# Mutations in a nanobody designed against a Bacillaceae copper resistance CopC family protein

Target sequence: MKESTPKEGEVIAQPIQEVTLIFETKVEQTSKITVLNSNGESIPLGNFVIEDDEMWATFLQPLENGDYKVNWTVIGGDGHPIDGHFSFTTS

Starting nanobody (VHH), numbered sequentially like the target: EVKLVESGGGLVQPGGSLRLSCAASGSISNILIMGWYRQTPGKQRDLVADITSSGNAAYGDSVKGRFTISRDNTKNTVYLQMNSLKPEDTAVYYCYGRGGRGLFYWGQGTQVTVSS

All structures, and all judgments of whether binding rose, fell or held, were computed rather than measured.

## Step 1: L103V

For L103V, the predicted standing against the parent sequence was a tie, so leucine stayed. Neither side chain made steady contact with the target from this CDR3 position. Elsewhere, binder Phe104 gained packing against target Gln17, while binder Ile33 lost contact with target Val49.

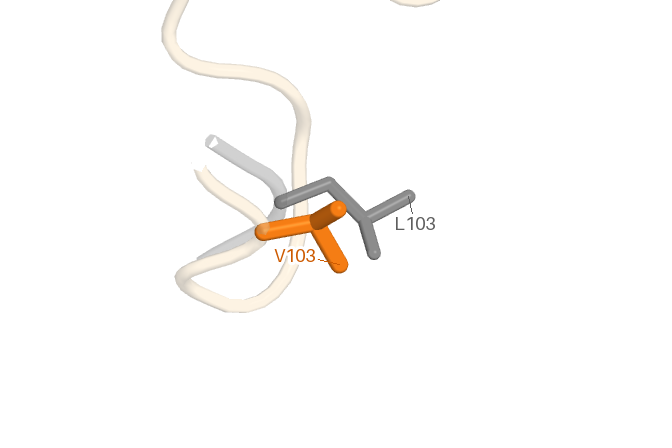
Close-up of L103V, with the old side chain gray and the new one orange; target residues, blue in these views, are too distant to appear. These views use one predicted model apiece and draw its polar contacts as dashes; the description keeps to bonds found in a majority of the models.

## Step 2: N56F

N56F was predicted to impair binding and was discarded. In CDR2, Asn56 had formed a backbone hydrogen bond with target Asn47. The variant could not be placed reliably on the target, perhaps because a bulky aromatic ring disturbed this close polar contact.

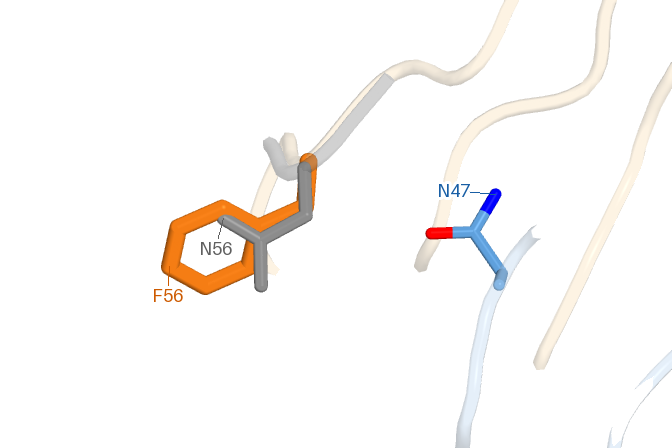
Close-up of N56F with target Asn47.

## Step 3: A58L

Our model estimated that A58L greatly diminished binding, and it was dropped. Ala58 of CDR2 had rested against target Gly46, whereas leucine yielded no dependable complex. Glycine lets a partner approach its backbone closely, so there was probably little room for a larger side chain.

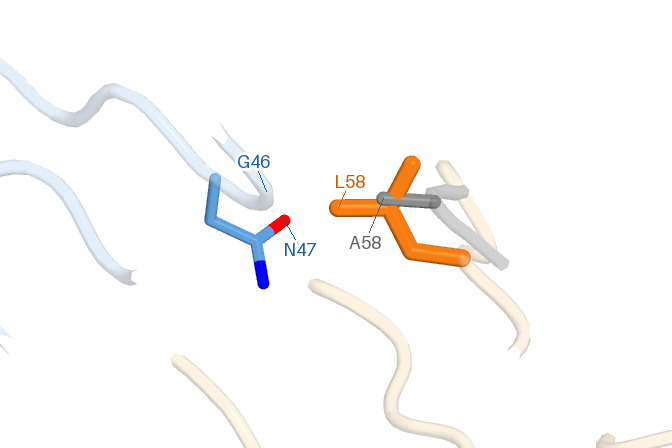
Close-up of A58L with target Gly46 and Asn47.

## Step 4: R98L

The binder with R98L underperformed the parent sequence in the prediction and was set aside. Arg98 of CDR3 had formed salt bridges with target Glu18 and Glu54, hydrogen-bonded to Thr20 and packed against Trp56. Leucine offers neither charge nor side-chain hydrogen bonding, which may explain why its binding mode was uncertain.

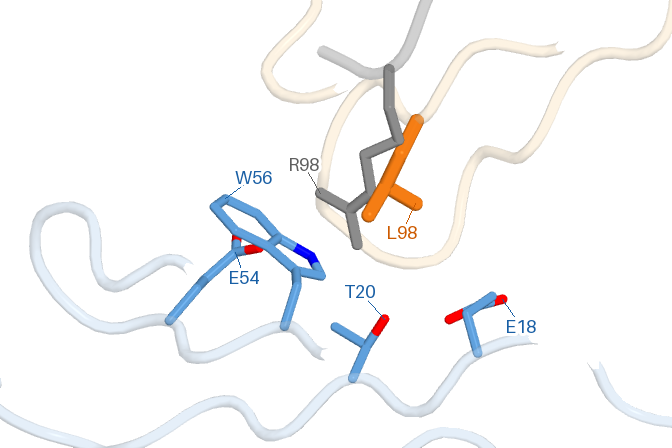
Close-up of R98L with target Glu18, Thr20, Glu54 and Trp56.

## Step 5: G99L

Modeling suggested that, upon G99L, the binder lost affinity, so glycine was retained. Gly99 had no persistent target contact, and the variant had no well-defined placement. The contacts did not explain the loss, although CDR3 may need glycine's small size or flexibility here.

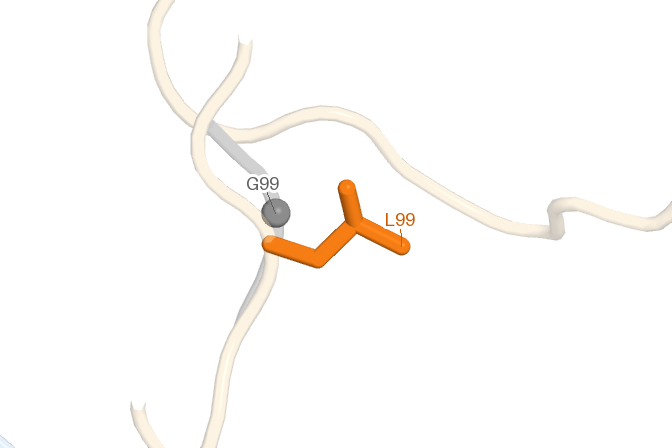
Close-up of G99L, with no target residue near enough to be drawn.

## Step 6: G102R

With G102R, the design ranked above the parent sequence in predicted binding and replaced it. Gly102 of CDR3 had only grazed target Glu18 and Glu54. Arginine reached further, forming a salt bridge with target Glu3 and a hydrogen bond to Thr5. Its length and positive charge apparently suited this acidic, polar strand surface.

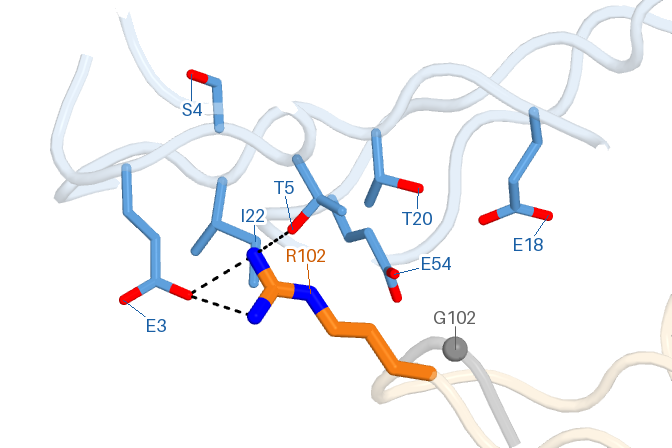
Close-up of G102R with target residues including Glu3, Thr5, Glu18 and Glu54.

## Step 7: S29T

S29T did not move predicted binding and was not kept. Neither serine nor threonine engaged the target consistently from this CDR1 position. Binder Arg102 picked up packing against target Thr20, without evident benefit.

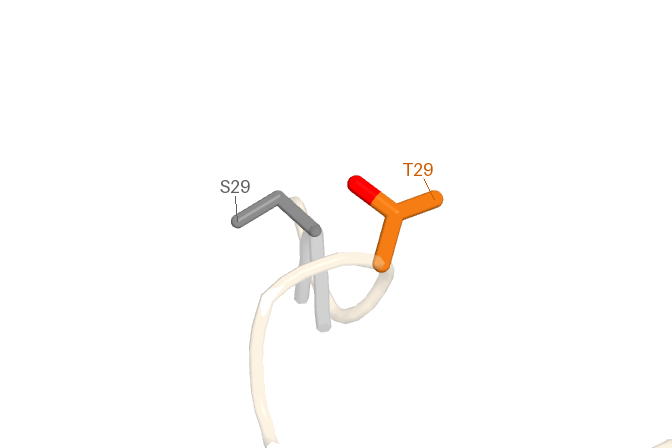
Close-up of S29T, with no target residue in range.

## Step 8: S53R

Our model estimated that S53R left binding essentially unchanged, so serine remained. Like serine, the new CDR2 arginine found no lasting partner, suggesting that positive charge alone was not enough. Binder Ile33 exchanged its contact with target Val49 for one with Asn47.

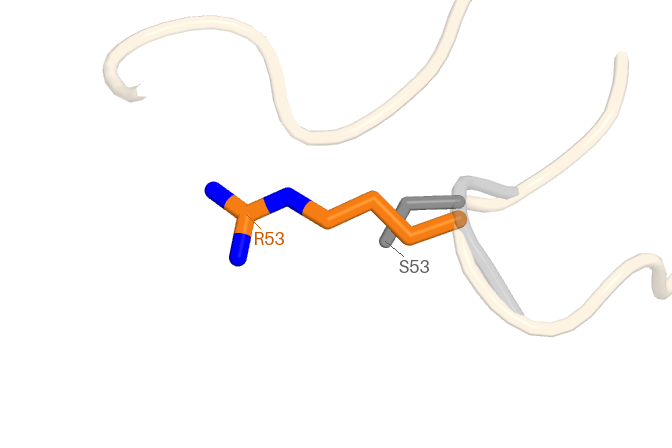
Close-up of S53R, with no target residue close enough to show.

## Step 9: I33L

The binder with I33L was predicted to outbind the parent sequence, and the mutation was carried forward alongside G102R. In CDR1, isoleucine had packed against target Val49 and Trp56; leucine lay against Asn47 and Trp56. Leucine branches further from the backbone and may have fitted better. The change of partners was unlikely to be the whole explanation, since S53R had produced the same exchange without a gain.

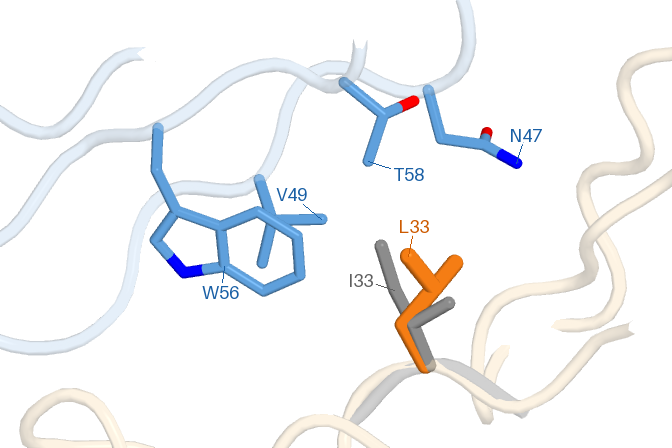
Close-up of I33L with target Asn47, Val49, Trp56 and Thr58.

## Step 10: A57I

Modeling suggested that the binder gained affinity upon A57I, which joined the parent sequence. Alanine and isoleucine each only brushed target Asn47, so the contacts did not account for the gain. Isoleucine favors strand conformations and might have steadied this stretch of CDR2.

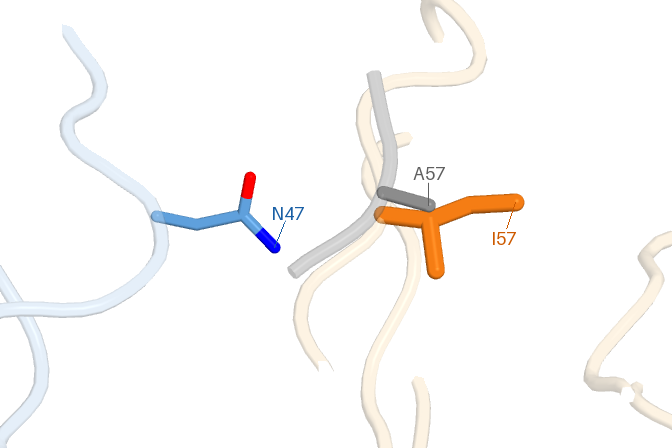
Close-up of A57I with target Asn47.

## Step 11: G100S

For G100S, the computed standing was level with the parent sequence, which was retained. Gly100 of CDR3 had made marginal contact with target Glu54, whereas serine hydrogen-bonded to Glu51. The new bond may only have replaced interactions with water.

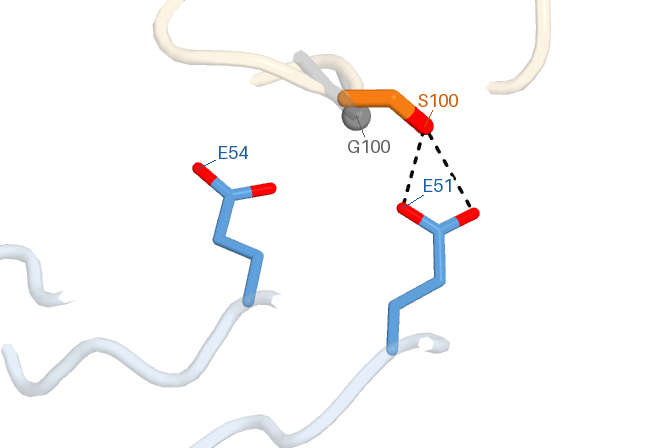
Close-up of G100S with target Glu51 and Glu54.

## Step 12: R98S

R98S was predicted to impair binding severely and was rejected. Serine hydrogen-bonded to target Glu18 but lacked arginine's salt bridges and its contacts with Thr20 and Trp56. Binder Arg102 also lost its packing against target Thr20, and added contacts from binder Asp50 to target Asn47 and Thr58 did not compensate. Together with R98L, this suggested that the site needed arginine's combination of reach and charge.

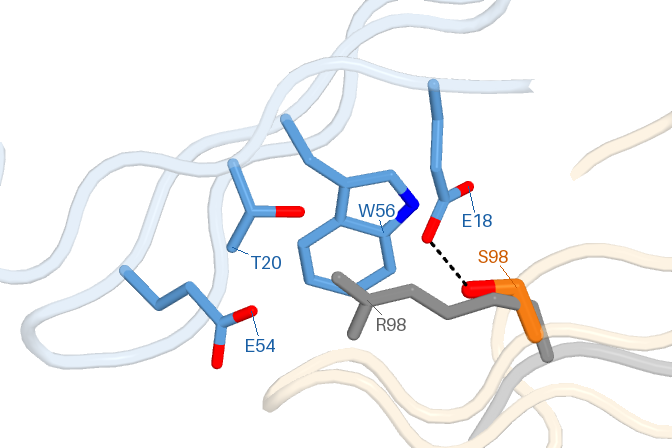
Close-up of R98S with target Glu18, Thr20, Glu54 and Trp56.

## Step 13: R102K

Our model estimated that R102K made no real difference to binding, so arginine stayed. In the current parent sequence, Arg102 formed a salt bridge with target Glu3 and packed against Thr20. Lysine preserved both, adding a hydrogen bond to target Thr5 and a backbone hydrogen bond with Glu54. Either long, positive side chain appeared sufficient.

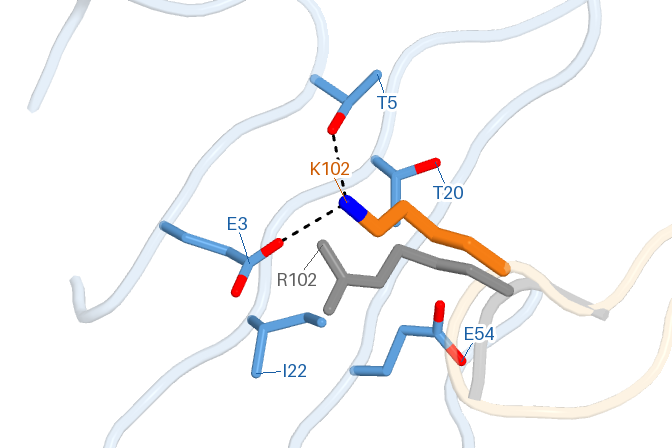
Close-up of R102K with target Glu3, Thr5, Thr20, Ile22 and Glu54.

## Step 14: G100A

The binder with G100A matched the parent sequence in predicted binding and was not adopted. Glycine had skimmed target Glu54, and alanine lightly touched Glu51 as well. As with serine, a small side chain seemed to be tolerated without reward.

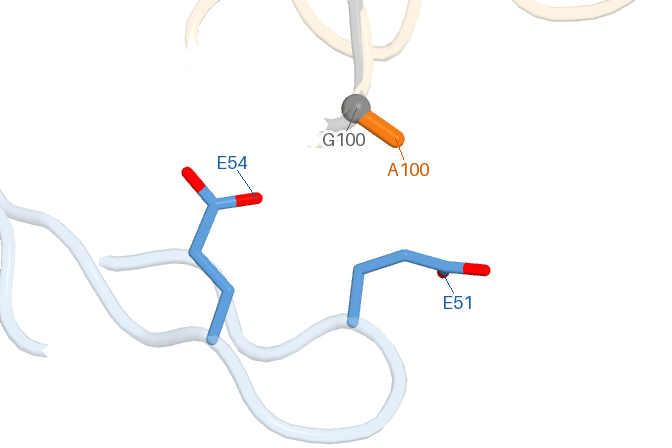
Close-up of G100A with target Glu51 and Glu54.

## Step 15: R101K

Modeling suggested that, upon R101K, the binder retained its affinity, and the parent sequence was left as it was. By this stage, Arg101 of CDR3 held only a backbone hydrogen bond with target Glu54. Lysine kept it and formed a salt bridge with target Asp53, as arginine had in the starting design. That this pairing came and went suggested it contributed little.

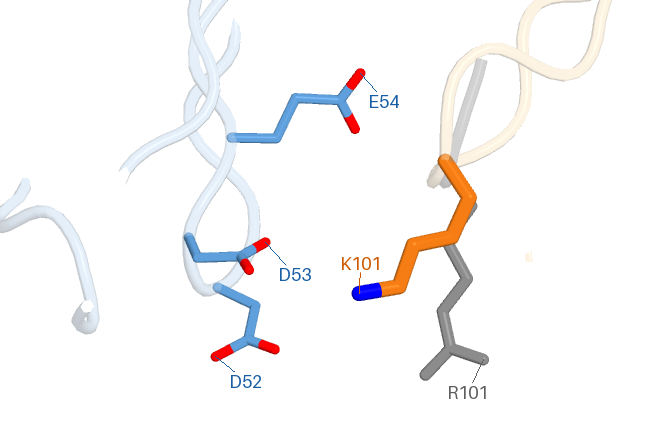
Close-up of R101K with target Asp52, Asp53 and Glu54.

## Step 16: L33D

With L33D, predicted binding fell far below that of the parent sequence, and leucine was kept. Leu33 had packed against target Asn47 and Trp56, but aspartate gave no trustworthy arrangement of the complex. It probably sacrificed nonpolar packing while placing a negative charge against an already acidic target.

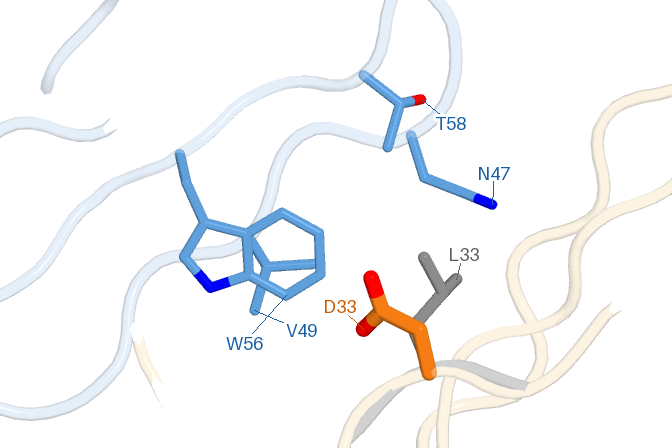
Close-up of L33D, overlaid on the earlier design's pose, with target Asn47, Val49, Trp56 and Thr58.

## The resulting design

The best design combined G102R, I33L and A57I. Its predicted binding was far better than that of the starting nanobody, although the modeled interface was only moderately confident.

Final sequence: EVKLVESGGGLVQPGGSLRLSCAASGSISNILLMGWYRQTPGKQRDLVADITSSGNIAYGDSVKGRFTISRDNTKNTVYLQMNSLKPEDTAVYYCYGRGGRRLFYWGQGTQVTVSS

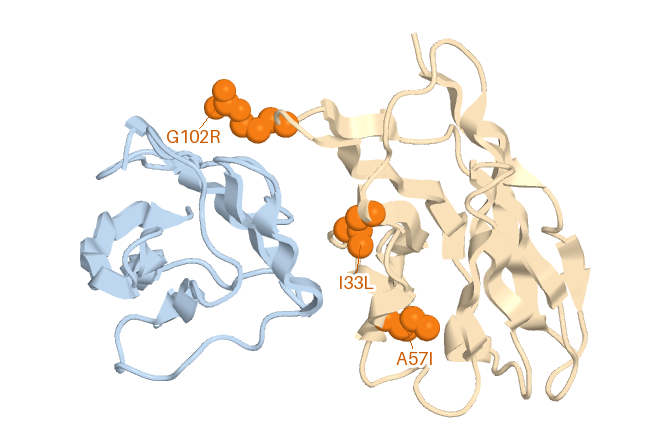
The whole final complex, with the target pale blue, the binder pale orange and the side chains that differ from the start as orange spheres.

## What the target wanted from a binder

The predictions favored long, positive CDR3 side chains within reach of the target's glutamates: arginine at binder position 98, facing Glu18 and Glu54, and arginine or lysine at 102, facing Glu3. Against target Trp56 and Asn47, they favored a nonpolar residue at binder position 33, with leucine ahead of isoleucine.

In CDR2, the models preferred binder Asn56 beside target Asn47, the small Ala58 against target Gly46 and, for unclear reasons, Ile57. Binder Asp50 and Thr52 also contacted target Asn47, and framework residues packed against target Pro15, Gln17, Leu60 and Pro62, but these positions were not varied.

The predictions argued against bulky replacements at binder positions 56, 58 and 99, loss of the arginine at 98, and negative charge at 33. The substitutions tried at 29, 53, 100, 101 and 103 were neutral in the models, even when they added a hydrogen bond or salt bridge.